# Editing a minibinder against a DUF971 protein

A glycine, the one residue without a side chain, sat partway along a β-strand of the target, a DUF971 domain-containing protein from a Planctomycetota bacterium. The binder was a 73-residue miniprotein. All structures and changes in binding were computed, not measured in the lab.

Target sequence: MSEERTRPTGLEKVDDATIAITWADGKRLLYPVDRLRAKCPCATCVDEMTGAVLVNYDDVRGTGFKKITPVGNYAFQILFSDGHDTGFFTYRRLRGLGEAWAENAEILKEPDSPPQT

Starting binder: SREREAERYLRLIIRVLRARGYEVLEPLPDADERIASFFAYFRDKNTGEERVLFVAAKSAREAFELFIRRIAQ

Each design was made from, and compared with, the best one so far, called the incumbent. The first incumbent was the starting binder, which had no reliable placement on the target.

## 1. F39W + V55A

Binder F39, in strand 3, was enlarged and V55, in strand 4, was trimmed; neither had known contacts. The pair yielded a binder predicted to be about equivalent to the incumbent. Its placement remained uncertain, and the edits were not kept.

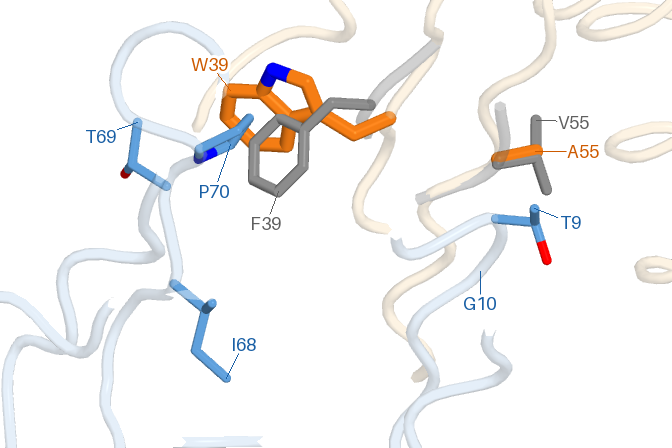
F39W + V55A near target T9, G10, I68 and P70, with old side chains gray, new ones orange and target residues blue. Here and below, any dashes link polar atoms that lie close in one sampled model; some don't hold up in repeat predictions, and the text doesn't count them.

## 2. E50D + V52R

In binder strand 4, E50 was shortened and V52 became positively charged, with no partners established for either. Owing to these edits, the modelled complex weakened. No dependable binding mode emerged, so contacts could not explain the decline.

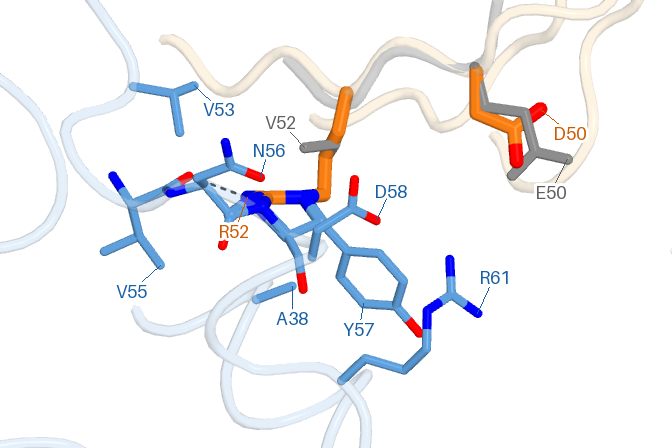
E50D + V52R near target V53, N56, Y57 and D58, with the old binder laid onto the new pose.

## 3. F54Q + A56Q

Glutamine replaced binder F54 and A56, two nonpolar strand 4 residues without assigned contacts. The predicted interface was likely worse than the incumbent's. Docking stayed unresolved; losing an aromatic surface may have hurt, but the edits were not separated.

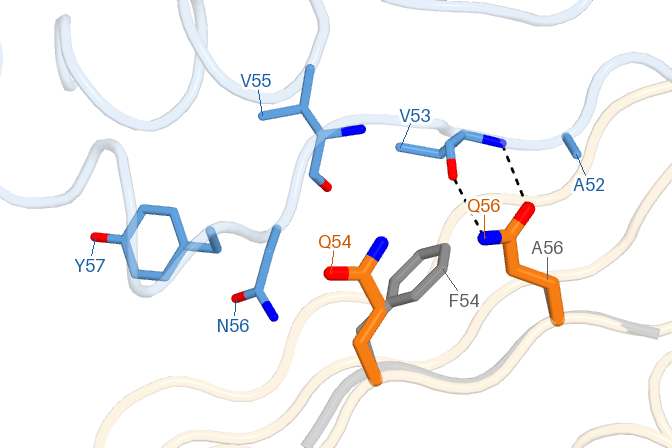
F54Q + A56Q near target A52, V53, V55 and Y57, with the old binder laid onto the new pose.

## 4. Y41L + V55A

Binder Y41, in strand 3, became leucine and V55 became alanine, again with no known partners. Predicted affinity decreased relative to the incumbent. The binder still lacked a settled position, leaving the cause open.

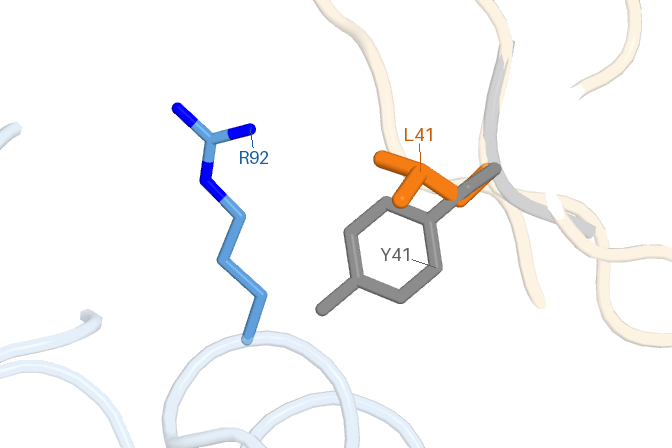
Y41L near target R92, with the old binder laid onto the new pose.

## 5. V52N + F54V

Binder V52 turned polar and F54 lost its ring, on a strand whose contacts were still undefined. This left the computed hold on the target looser. No trustworthy pose appeared, though both edits reduced the hydrophobic surface that strand 4 could offer.

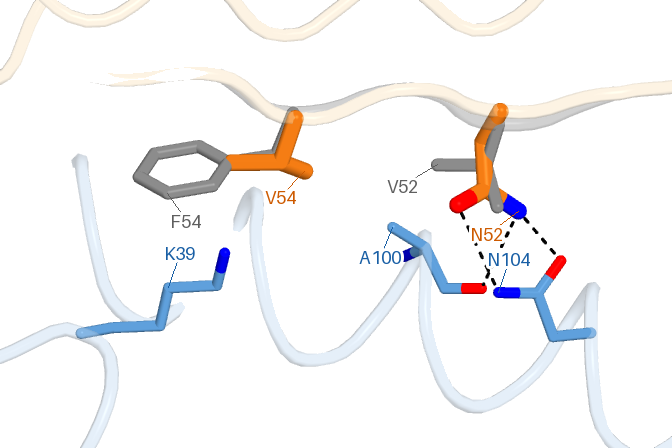
V52N + F54V near target K39, A100 and N104, with the old binder laid onto the new pose.

## 6. Y41Q + V52L

Binder Y41 became glutamine and V52 the longer leucine; neither had a defined contact beforehand. The edits yielded a binder predicted to be tighter, and it became the incumbent.

An interface could now be read. Binder Q41 hydrogen-bonded to the backbone of target K66, while binder L52 paired backbone to backbone with target K13 and rested against target F65. Further along, binder F54 and A56 made backbone hydrogen bonds with target L11 and T9, the pattern of antiparallel strands. Leucine's reach and glutamine's amide may both have helped fix this register, but neither was tested alone.

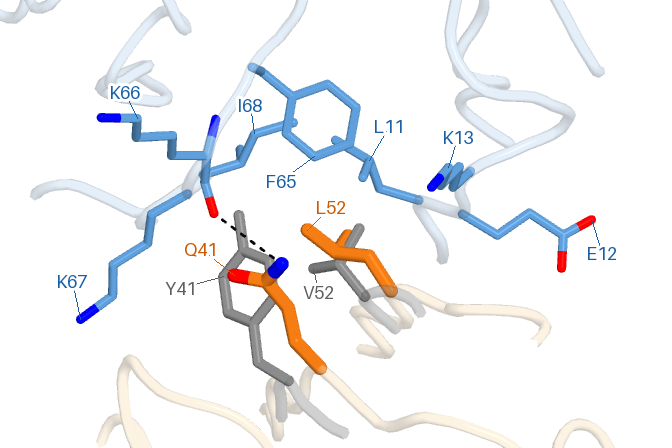
Y41Q + V52L near target L11, K13, F65, K66 and I68.

## 7. A56Y

Tyrosine replaced binder A56, whose backbone bonded to that of target T9. With this edit, the predicted complex weakened. The binder could no longer be placed reliably, which suggested that a large ring fitted poorly at this end of the paired strands.

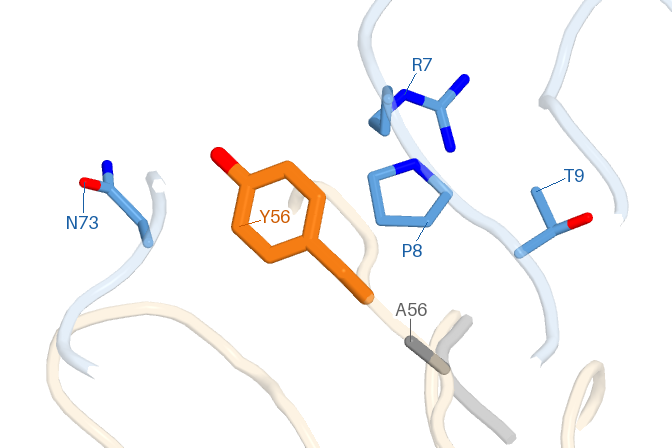
A56Y near target R7, P8, T9 and N73.

## 8. A56V

The same binder alanine, the backbone partner of target T9, became valine. The computed interface was likely poorer than the incumbent's. The pose again became uncertain. Valine usually suits strands, so the problem was plausibly the local fit of its branched side chain.

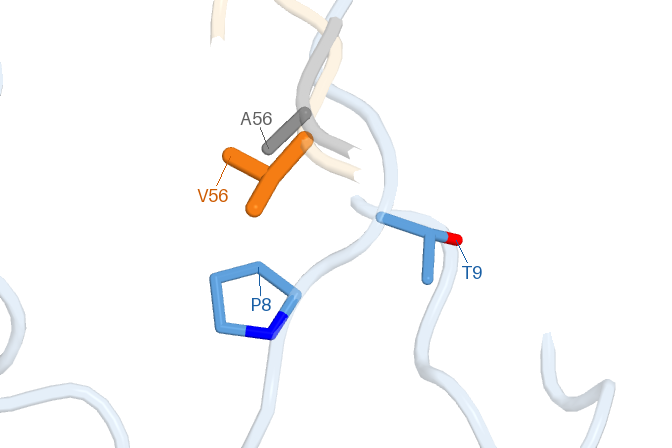
A56V near target P8 and T9.

## 9. F54W

Binder F54 lay against target G10, L11, P70 and F76 and shared a backbone hydrogen bond with L11. Following its change to tryptophan, predicted affinity increased greatly, and this design became the incumbent.

W54 kept all those contacts and also reached target P8 and T9. Glycine leaves room over a strand where a side chain would otherwise stand, and the broader indole probably covered the space above target G10 more fully. As the only edit, F54W could be credited with the gain.

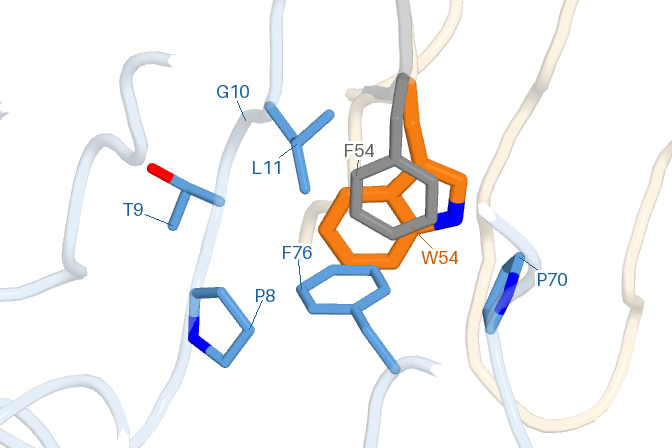
F54W near target P8, T9, G10, L11, P70 and F76.

## 10. A19R + F39M

Binder A19, in helix 1, had no lasting target contact, and F39 only grazed target I68. Changing them to arginine and methionine left the modelled hold far tighter, and both were carried forward in the new incumbent.

Binder M39 settled against target I68 and P70, whereas R19 found no steady partner. Elsewhere, binder E50 gained a backbone hydrogen bond to target K13, and binder L52 packed against target L11 and F65. Flexible methionine may have followed this hydrophobic patch better than a rigid ring, although a contribution from R19 could not be excluded.

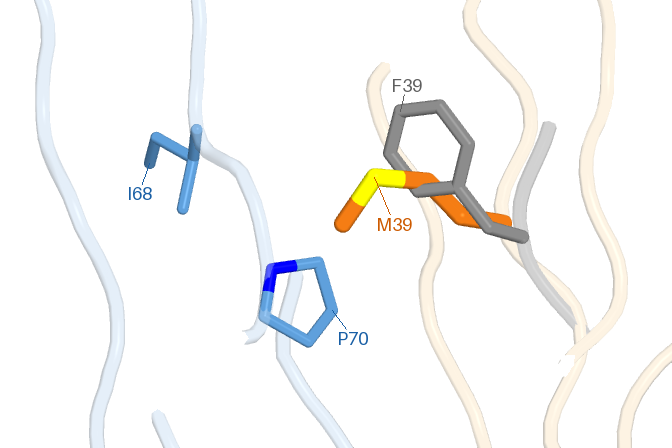
F39M near target I68 and P70.

## 11. R20L + V55Q

Binder R20, in helix 1 and without a steady partner, became leucine; V55, which brushed target T9 and G10, became glutamine. The result was a binder predicted to be far looser.

Neither position changed its contacts. However, binder P27 came away from target K67, and binder R70 formed a salt bridge with target E12 while nearing the like-charged target R28. The damage may have come indirectly, through a shift in the binder's seating.

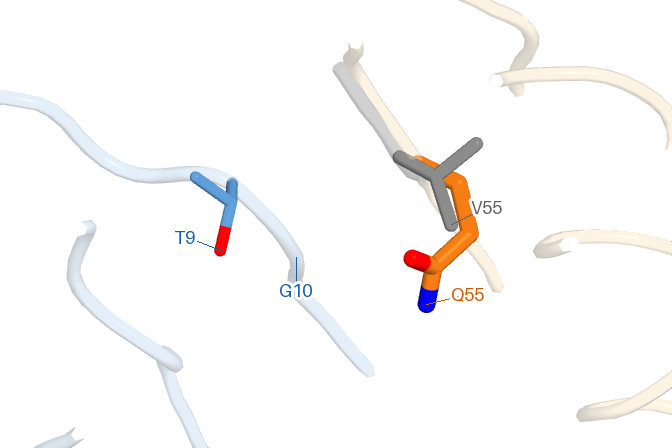
V55Q near target T9 and G10.

## 12. N46R + V55Q

V55Q, at the binder position skimming target T9 and G10, was paired with arginine at N46, a loop residue with no stable contact. The computed complex weakened.

Neither new side chain gained a partner. Binder R70 again approached target E12 and R28, and binder E26 formed a salt bridge with target K67. Meanwhile binder P27 lost target K67 and binder W54 lost target P70. The added charge pairs apparently did not repay the lost packing.

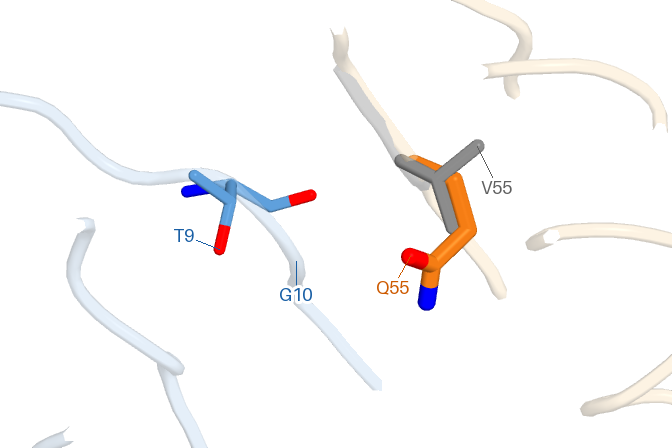
V55Q beside target T9 and G10.

## 13. L52I + A56R

Binder L52, which touched target L11, F65 and I68 and paired with K13, became isoleucine. Binder A56, paired with target T9, became arginine. The predicted interface was likely worse than the incumbent's.

Both backbone bonds survived. I52 added packing with target E12 and K13, and R56 lay along target R7 and T9 and hydrogen-bonded to N73. Repulsion between binder R56 and target R7, or isoleucine's different branching, may have outweighed the extra contacts.

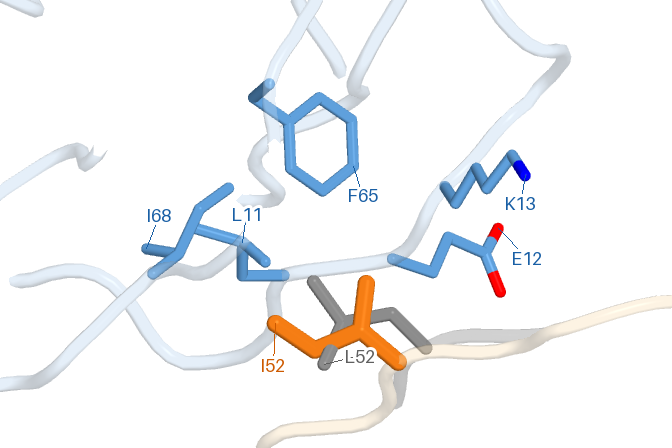
L52I near target L11, E12, K13, F65 and I68.

## 14. Y9R

Arginine replaced binder Y9, a helix 1 residue with no persistent target contact. Expected affinity decreased. R9 did not engage the target either, so contacts did not explain the loss; the tyrosine may have supported the binder's own fold.

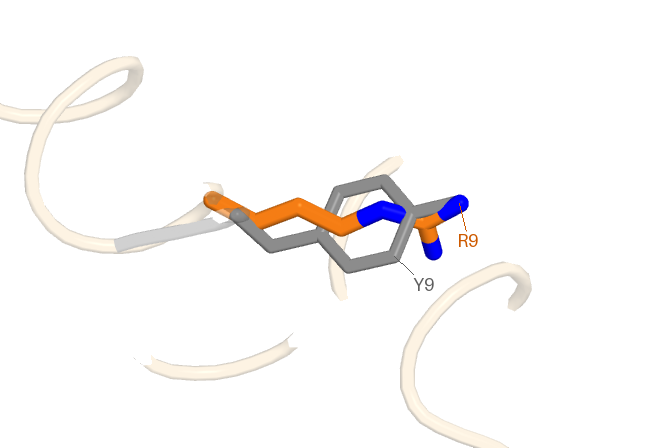
Y9R, with no target residue close enough to be drawn.

## 15. D30M + V55Q

Binder D30, in strand 2 and lacking a regular partner, became methionine, and V55, lightly touching target T9 and G10, became glutamine. The predicted hold was looser.

Contacts at both positions were unchanged. Binder E26, D32 and R70 gained polar links to target K67, N73 and E12, respectively, while binder P27 and I35 lost their packing against target K67 and N73. All three V55Q designs had shifted similarly, which cast suspicion on that edit without isolating it.

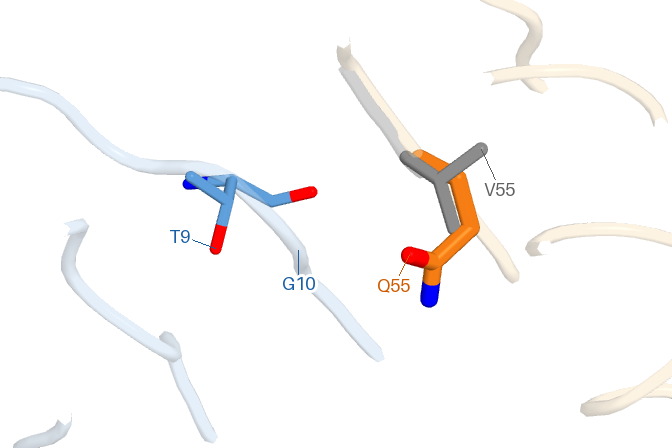
V55Q alongside target T9 and G10.

## 16. L52E + L66R

Charges replaced binder L52, nestled among target L11, F65 and I68, and binder L66, a helix 2 residue that just reached target T9. This yielded a far looser binder in the prediction, with no reliable pose. Burying glutamate among hydrophobic side chains was probably costly, though R66 may also have disturbed the binder.

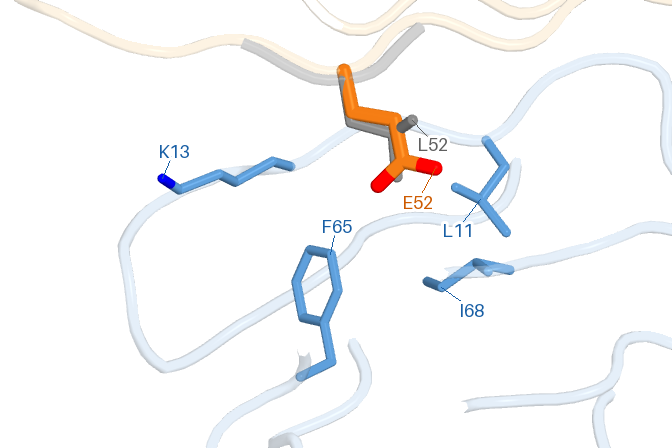
L52E near target L11, K13, F65 and I68, with the variant laid onto the earlier design's pose.

## 17. P27F + R70K

Binder loop residue P27, resting on target K67, became phenylalanine. Binder R70, in helix 2 and grazing target G10 and T22, became lysine. The modelled complex weakened sharply.

F27 held no steady contact, and K70 formed a salt bridge with target E12 close to the positive target R28. Binder E26 paired with target K67, but binder I35 and W54 lost target N73 and P70, respectively. Proline's rigidity may have been holding the loop in a useful shape.

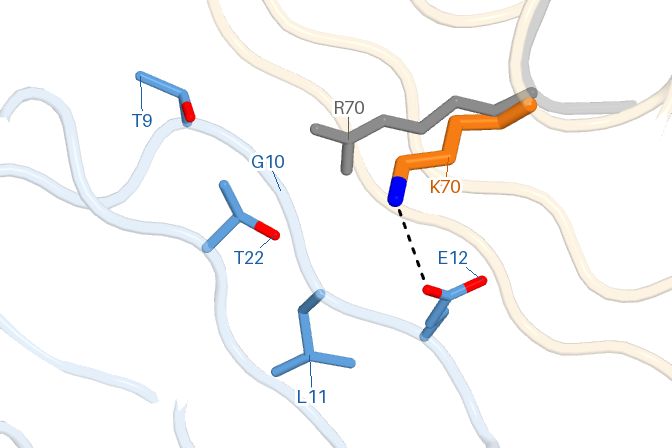
R70K near target G10, E12 and T22.

## 18. A56M + R70F

Larger or more hydrophobic side chains replaced binder A56, paired with target T9, and binder R70, marginally touching target G10 and T22. The computed interface was likely inferior to the incumbent's.

M56 kept the backbone bond and met target P8, while F70 covered target G10 and E12. In exchange, binder P27, E50 and W54 lost their respective contacts with target K67, K13 and T9. The added bulk may have nudged the paired strands out of their preferred fit.

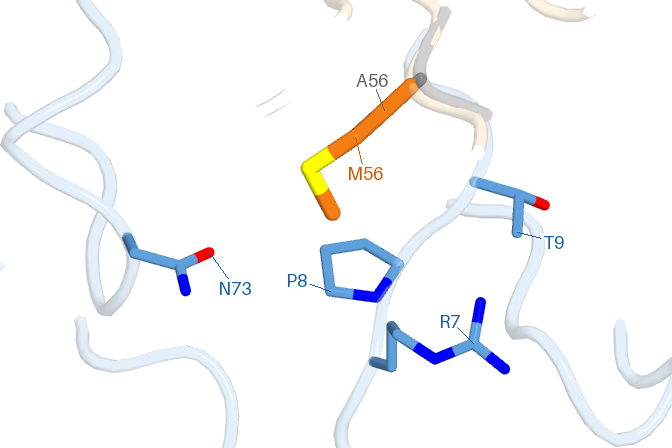
A56M near target R7, P8, T9 and N73.

## 19. P27E + L53M

Binder P27, against target K67, became glutamate, and strand 4 residue L53, in faint contact with target L11 and E12, became methionine. Predicted affinity decreased greatly.

Despite its opposite charge, E27 formed no lasting bond with target K67. M53 remained peripheral, and binder M39 lost target I68 and P70. Removing the proline was again a plausible cause, though it was never tested alone.

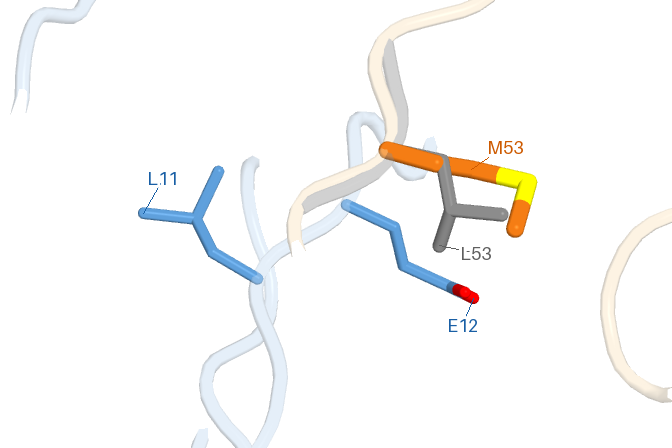
L53M near target L11 and E12.

## The final design

Design 10 was the best overall, carrying A19R + F39M + Y41Q + V52L + F54W. It was predicted to bind far better than the starting binder, with a confidently modelled interface.

Final binder: SREREAERYLRLIIRVLRRRGYEVLEPLPDADERIASFMAQFRDKNTGEERLLWVAAKSAREAFELFIRRIAQ

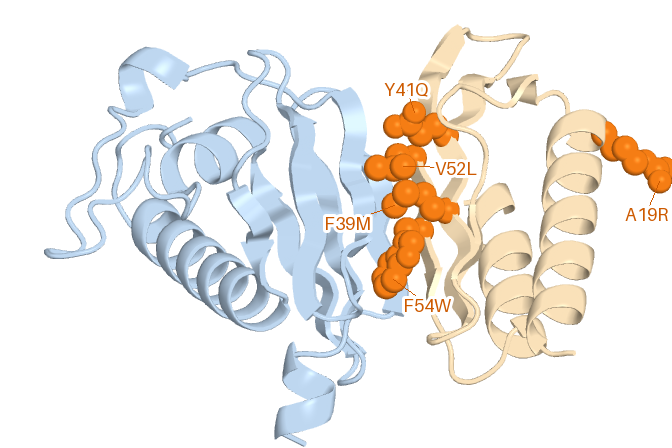
The whole final complex, with the target pale blue, the binder pale orange and side chains that differ from the start as orange spheres.

## What this target wants

The predictions favored a binder strand paired with the target's T9–K13 strand, through backbone hydrogen bonds from binder positions 50, 52, 54 and 56. The clearest side-chain preference was tryptophan at 54, spread over target G10 and its neighbors P8, L11, P70 and F76. Leucine at 52, facing target L11, F65 and I68, and methionine at 39, facing target I68 and P70, completed the hydrophobic contact. Those two, like glutamine at 41, arrived in paired edits and were less certain individually. Binder position 56 did best as a small alanine, and binder loop residues P27 and I35 added packing against target K67 and N73.

The predictions disfavored larger side chains at binder position 56 and arginine at 9. They also went against designs with polar or charged residues at 52, glutamine at 55 or a replacement for P27, although each of these came with another edit. New salt bridges to target E12 or K67 never made up for the packing lost alongside them.